Student: The starting design is a nanobody with this sequence: QVQLQESGGGLVQAGGSLRLSCTTSGFTSNNYAVSWFRQAPGEEREFVGAIILSDGSTYYADSVKGRFTISRDNAKNTFYLQMNSLKTEDTAVYYCAAGRVVRNIFVINETPDYWGQGTQVTVSS
Its target is a bacterial acylphosphatase: MVTRQRIIFQGRVQGVGFRARTSMIASYYAITGWVRNEPDGTVMLEAQGDEQTLDKFLDELRRKTSGLVEREIHAHVRTVKDESTFEIVSTLHSKTQW

Predicted structure:
Amino acid sequence: MVTRQRIIFQGRVQGVGFRARTSMIASYYAITGWVRNEPDGTVMLEAQGDEQTLDKFLDELRRKTSGLVEREIHAHVRTVKDESTFEIVSTLHSKTQW
Amino acid sequence: QVQLQESGGGLVQAGGSLRLSCTTSGFTSNNYAVSWFRQAPGEEREFVGAIILSDGSTYYADSVKGRFTISRDNAKNTFYLQMNSLKTEDTAVYYCAAGRVVRNIFVINETPDYWGQGTQVTVSS
Repeated sequence: MVTRQRIIFQGRVQGVGFRARTSMIASYYAITGWVRNEPDGTVMLEAQGDEQTLDKFLDELRRKTSGLVEREIHAHVRTVKDESTFEIVSTLHSKTQW
Repeated sequence: QVQLQESGGGLVQAGGSLRLSCTTSGFTSNNYAVSWFRQAPGEEREFVGAIILSDGSTYYADSVKGRFTISRDNAKNTFYLQMNSLKTEDTAVYYCAAGRVVRNIFVINETPDYWGQGTQVTVSS
């Protein structure tokens, strides 16, 4: 089943290559979405794909970012039709909130 | 076992304010979040906001952000939902609920384990 999750990462997640690492790991999985720095110092991720594929991607991301993340805030969100890429997105255009 | 009971619901005019209370007992650790949800007739239950017990961090749905505030009293057994600038769209049964926070992961739209009975808030024009 294709699902979409929104995750806010809290901790030492900006200025440490977190978005680049996320995008690198995402390139090995059949997922789409984006990752963005937020003005409050957090990183927001939206990732879409098969539920099992998303779980494996998130598990690898957690292993590769061990020690940086203090808390994750998750939400299940509506899937995006015809999304084909995973992108790093600029903070200047963010208006997304919970 | 965790128990929650809401109070403070009622009838209020649009633009007005109302404070809901959630009296709690039975927390065995700080590894919980207390959340507020609401449900209007014929609608799905909607997340309103939450407070994380370990550090007091709060989170709000976009529909209420800037208007609603969650706080906890000094005795730490009562949580409040302060609702300002109320709109008719805020009319619903409001529930407080509690769920565990596991490994510092909080899922805001997942069903909590413990629920209060609900309190009716009606906002008239």
How does the binder sit?

Tutor: All structures and binding effects here are computed predictions, not laboratory measurements. Numbering runs sequentially along each chain, without an antibody scheme. In the binder's CDR3, Asn104, Phe106 and Ile108 form backbone hydrogen bonds with a target strand at Glu72 and His74. From CDR2, Ile52, Ser54 and Asp55 surround target Arg71, while Tyr59 meets target Gln10 and Ile73. This design is our first reference.

Student: Can I52V+I108R be regarded as beneficial?

Tutor: No, it is predicted to be highly detrimental. In the reference, Ile52 rests against target Arg71, and Ile108 against target Ala75 and Trp98. The new design has no reliable placement. Arginine may suit that nonpolar contact poorly, though the shorter valine could also matter.

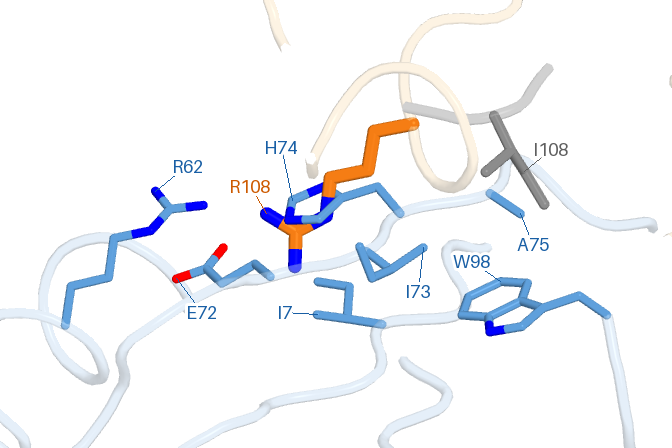
I108R overlaid on the reference pose near target His74, Ala75 and Trp98, with the old side chain gray, the new one orange and target residues blue. Throughout, dashed lines are the polar contacts of just the one model drawn; the text counts only contacts that most of the models share.

Student: Rate I52M+N104S+I108L: helps, hurts, or neutral?

Tutor: Neutral, by prediction, so the reference stays. Met52 only grazes target Arg71, and Phe106 loses contact with target Ile73, which Leu108 now touches. Ser104 and Leu108 keep their backbone bonds, which may explain the tolerance.

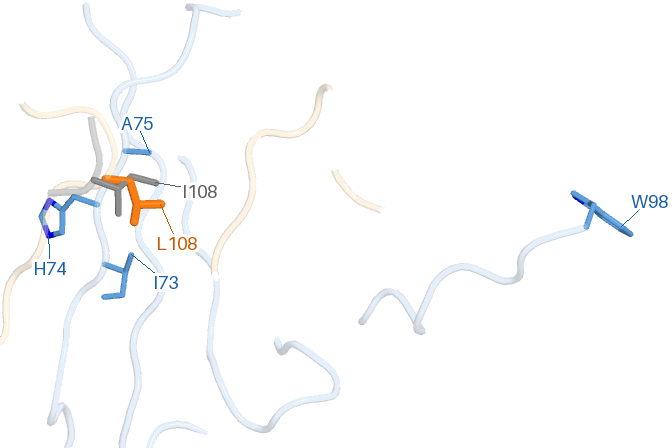
I108L beside target Ile73, His74, Ala75 and Trp98.

Student: If we introduce D55Y+F106D, should the binder improve?

Tutor: No, expect a steep decline, with no dependable pose. Tyrosine cannot keep Asp55's salt bridge to target Arg71. Asp106 would put a negative charge near target Glu72, replacing a ring that lies against target Ile73. Either could be costly.

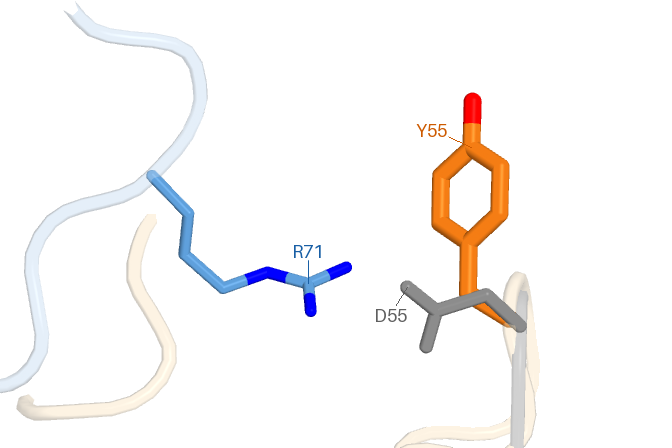
D55Y overlaid on the reference pose beside target Arg71.

Student: Does I52V+D55I+F106V compromise binding relative to the reference?

Tutor: Yes, predicted binding suffers badly, and the placement is uncertain. Plausibly, target Arg71 loses both its charge partner and some packing, while Val106 offers target Ile73 less surface.

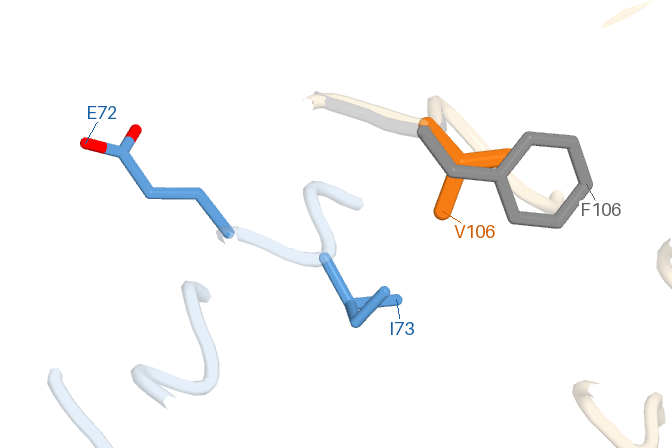
F106V beside target Glu72 and Ile73.

Student: Is S54G+D55S beneficial for engaging the target?

Tutor: No, it is modelled as detrimental. Ser54's hydrogen bond and Asp55's salt bridge both hold target Arg71 in the reference. No clear pose emerges, but removing that hydroxyl and charge probably loosens the hold.

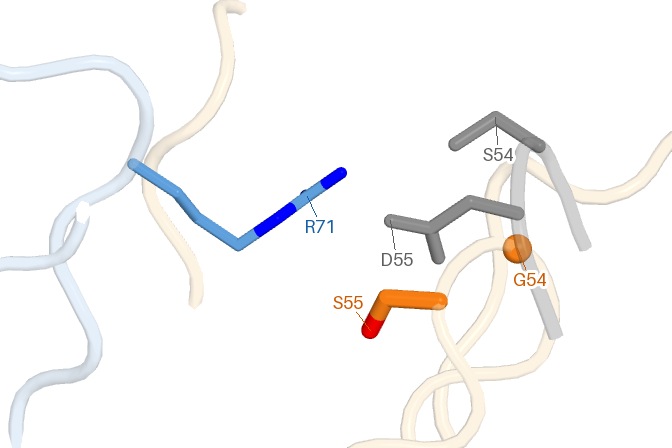
S54G+D55S beside target Arg71.

Student: Does N104S+N109Y help, hurt, or change nothing?

Tutor: It hurts greatly in the prediction, leaving no trustworthy pose. Asn109 normally lies against target Ala75 and bonds to the backbone of target His76. Since Ser104 is tolerated in an earlier combination, the bulky Tyr109 is the likelier cause.

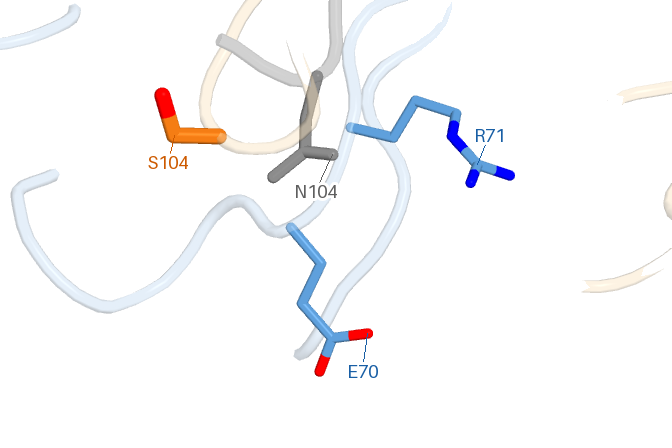
N104S overlaid on the reference pose near target Glu70 and Arg71.

Student: Should we expect improvement from F106L+I108V?

Tutor: No, expect a decline. Both positions pair with the target strand in the reference, their side chains covering target Ile73, Ala75 and Trp98. Shrinking both may leave too little packing, though the new contacts are uncertain.

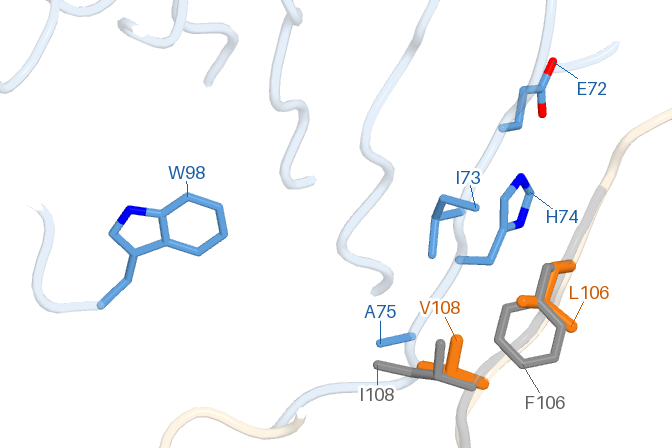
F106L+I108V along target Glu72 to Ala75, with Trp98.

Student: Does N104Y+F106K compromise binding?

Tutor: Yes, severely, according to the prediction. Both original residues bond to the backbone of target Glu72, and this design finds no convincing fit. Extra bulk at 104, or a charge beside the target's nonpolar Ile73, might disturb the pairing.

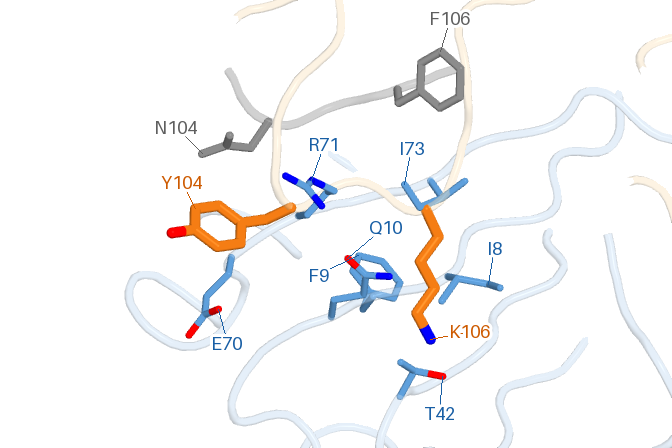
N104Y+F106K overlaid on the reference pose near target Gln10, Glu70, Arg71 and Ile73.

Student: Can V101L+I108V+N109D be considered beneficial?

Tutor: Yes, it is predicted to be beneficial, and this design becomes the reference. Leu101 brushes target Arg71, where valine has no steady contact. Val108 keeps its hold on target His74 and Ala75 but leaves Trp98. Asp109 hydrogen-bonds to target His76 without asparagine's packing, and Asn104 loses its contacts with target Glu70 and Arg71. These mixed changes do not clearly explain the gain.

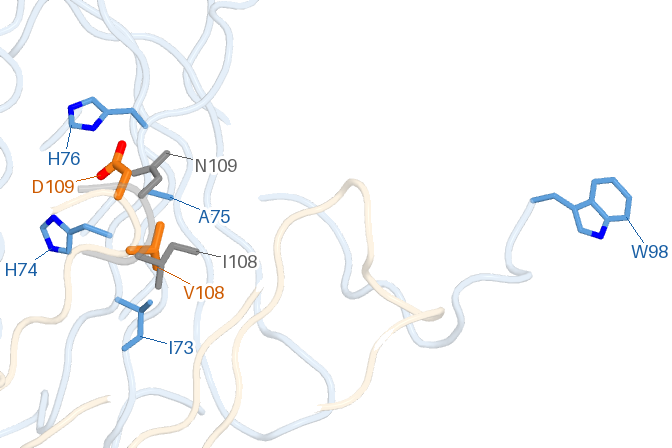
I108V+N109D near target His74, Ala75 and His76.

Student: How does L101W+N104H+D109S rate?

Tutor: It hurts predicted binding heavily, and no pose is secure. Two larger rings might crowd the region around target Arg71 and Glu72, while serine may not reproduce Asp109's bond to target His76.

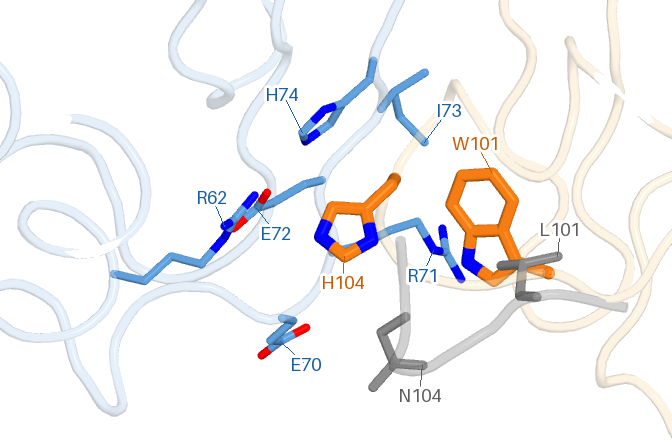
L101W+N104H overlaid on the reference pose near target Glu70, Arg71 and Glu72.

Student: With S57L+Y59N+F106K, should the binder improve?

Tutor: No, expect a sharp decline, without a credible placement. In the reference, Ser57 skims target Gln10 and Arg71, while Tyr59 covers target Ile8 and Ile73 and bonds to Gln10. Replacing two aromatic residues with polar ones probably suits this hydrophobic patch poorly.

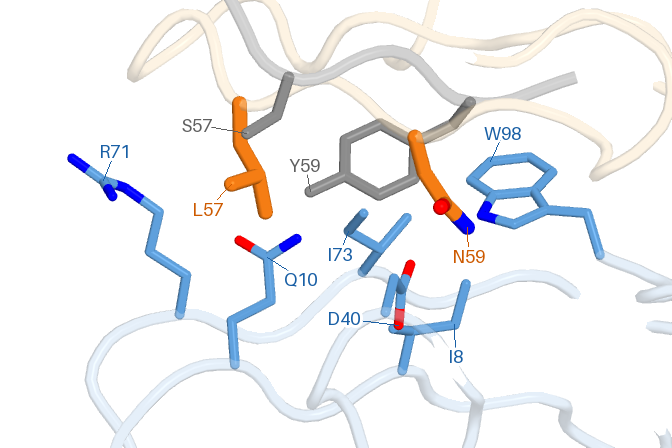
S57L+Y59N near target Ile8, Gln10, Arg71 and Ile73.

Student: Does N30S+I52F compromise binding relative to the reference?

Tutor: No, it is a large predicted improvement, and both replacements join the reference. Phe52 keeps isoleucine's contact with target Arg71 and also reaches target Ile73. Ser57 now hydrogen-bonds to that arginine and Leu101 presses against it, although Tyr59 loses its bond to target Gln10. Position 30 has no steady contact either way, so the broader ring is the likely, though unisolated, cause.

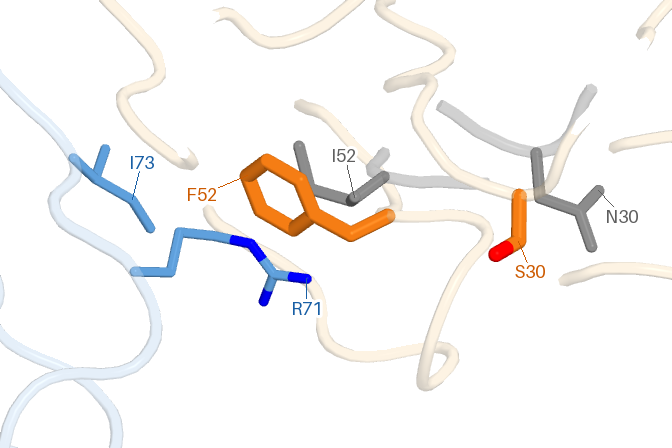
N30S+I52F with target Arg71 and Ile73.

Student: Is N104D+F106R+V108H beneficial?

Tutor: No, it is computed to be very detrimental, with no reliable pose. All three positions make backbone bonds to target Glu72 or His74. Asp104 might be repelled by that glutamate, and the other replacements put polar groups where hydrophobic ones sit.

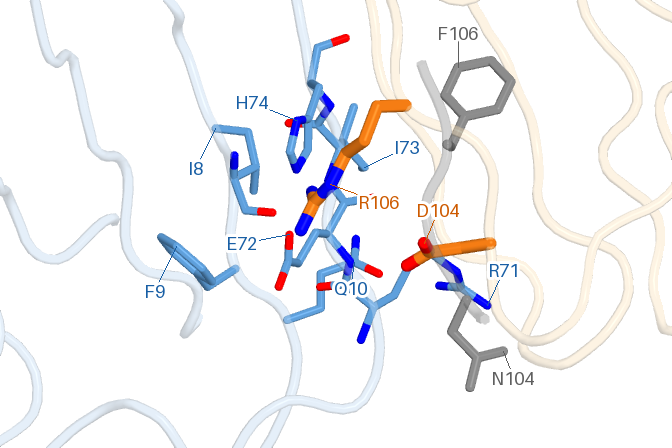
N104D+F106R overlaid on the reference pose near target Ile8 and Arg71 to His74.

Student: Rate Y59A+N104W: helps, hurts, or neutral?

Tutor: Hurts, by a wide predicted margin. Trp104 keeps the backbone bond and adds contacts along target Glu70 to Glu72. Ala59, however, hardly reaches target Ile73 and leaves Ile8. Losing tyrosine's cover may outweigh anything tryptophan adds.

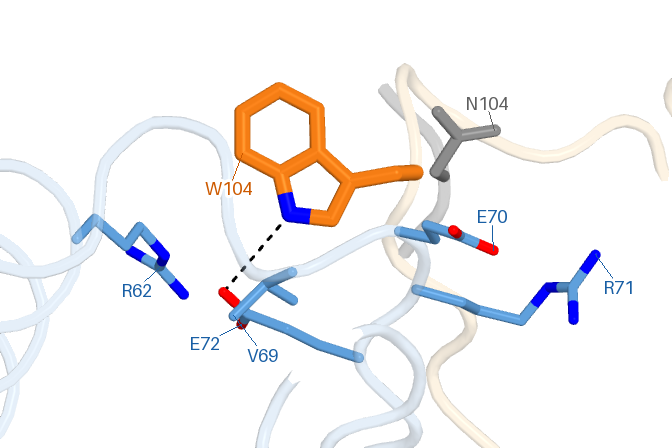
N104W near target Glu70, Arg71 and Glu72.

Student: If we introduce D55S+S57N, should we expect improvement?

Tutor: No, expect a large decline. At 55, the salt bridge to target Arg71 becomes a simple hydrogen bond, and at 57 a hydrogen bond fades to a glancing touch. The arginine seems to prefer a charged partner with close polar support.

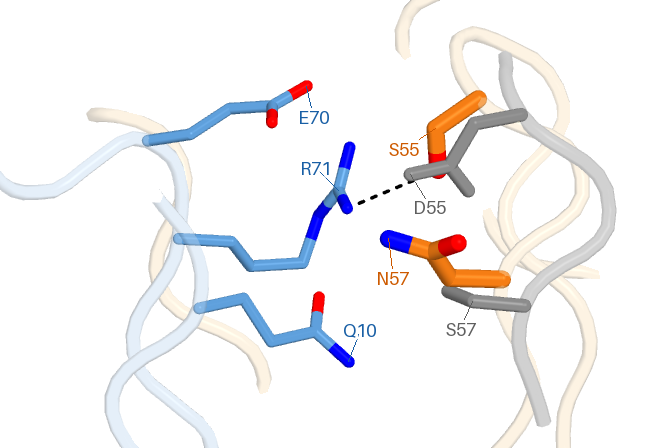
D55S+S57N near target Gln10, Glu70 and Arg71.

Student: Does L101Y+N104Y compromise binding?

Tutor: Yes, modelled binding falls steeply. Tyr101 trades leucine's packing against target Arg71 for a hydrogen bond, while Tyr104 keeps the backbone bond and spreads over target Val69 to Glu72. The contacts alone do not explain the loss.

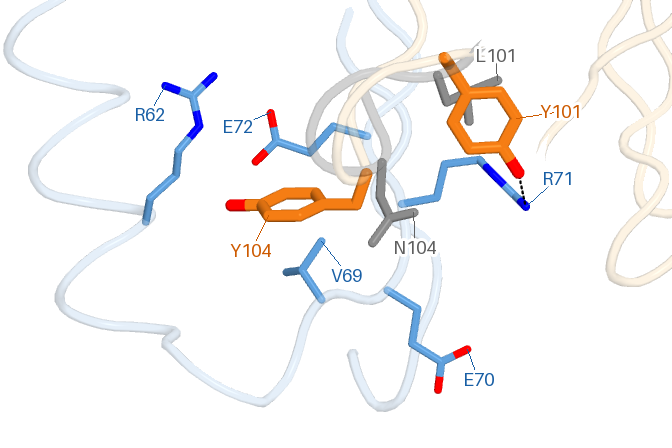
L101Y+N104Y near target Val69 to Glu72.

Student: Can F52Y+S57A+N104S be regarded as beneficial?

Tutor: No, it is predicted to be strongly detrimental, and the placement is unclear. Alanine cannot make Ser57's bond to target Arg71, and Tyr52's added hydroxyl may fit poorly near target Ile73.

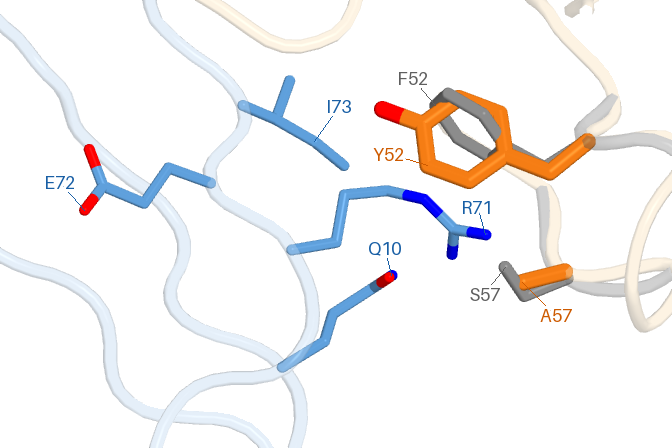
F52Y+S57A overlaid on the reference pose near target Gln10, Arg71 and Ile73.

Student: Does F52D+S57G+N104G help, hurt, or change nothing?

Tutor: It is expected to hurt greatly, with no dependable pose. It removes the ring that meets target Arg71 and Ile73, along with Ser57's hydroxyl. Two glycines may also make the loops too flexible.

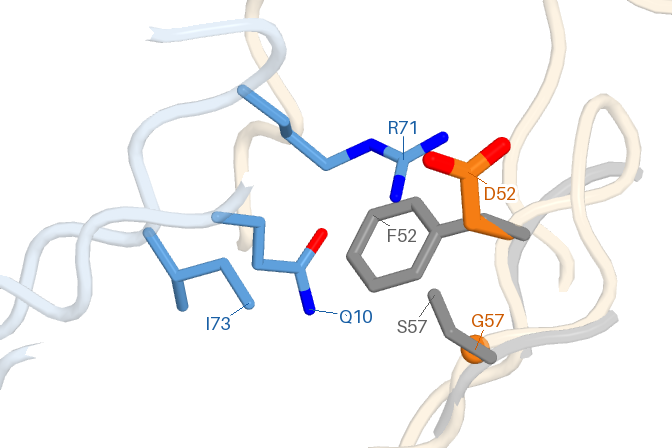
F52D+S57G overlaid on the reference pose near target Gln10, Arg71 and Ile73.

Student: Which design ranks best overall?

Tutor: The one carrying N30S+I52F+V101L+I108V+N109D, predicted to be far better than the start, with moderate confidence in its interface: QVQLQESGGGLVQAGGSLRLSCTTSGFTSSNYAVSWFRQAPGEEREFVGAIFLSDGSTYYADSVKGRFTISRDNAKNTFYLQMNSLKTEDTAVYYCAAGRLVRNIFVVDETPDYWGQGTQVTVSS

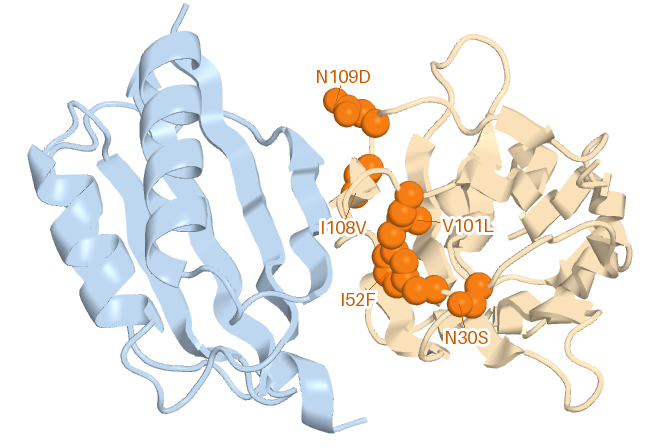
The final complex, with the target pale blue, the binder pale orange and side chains that differ from the start as orange spheres.

Student: What does this target want from a binder?

Tutor: The predictions favor backbone pairing from binder positions 104, 106 and 108 to target Glu72 and His74, with Ile105 lying against both. They favor enclosing target Arg71 with aromatic Phe52, aliphatic Leu101, acidic Asp55 and the hydroxyls of Ser54 and Ser57. Tyr59's ring covers target Ile8 and Ile73, and framework Asp62 forms a salt bridge with target Arg6.

They also favor a compact polar residue at 104, phenylalanine at 106, although its ring shows no steady packing in the best design, and an aliphatic residue at 108. Because the replacements come in groups, each preference is an inference. On that basis, avoid charges at 106 or 108, rings at 104, a small side chain at 59, and losing the negative charge at 55.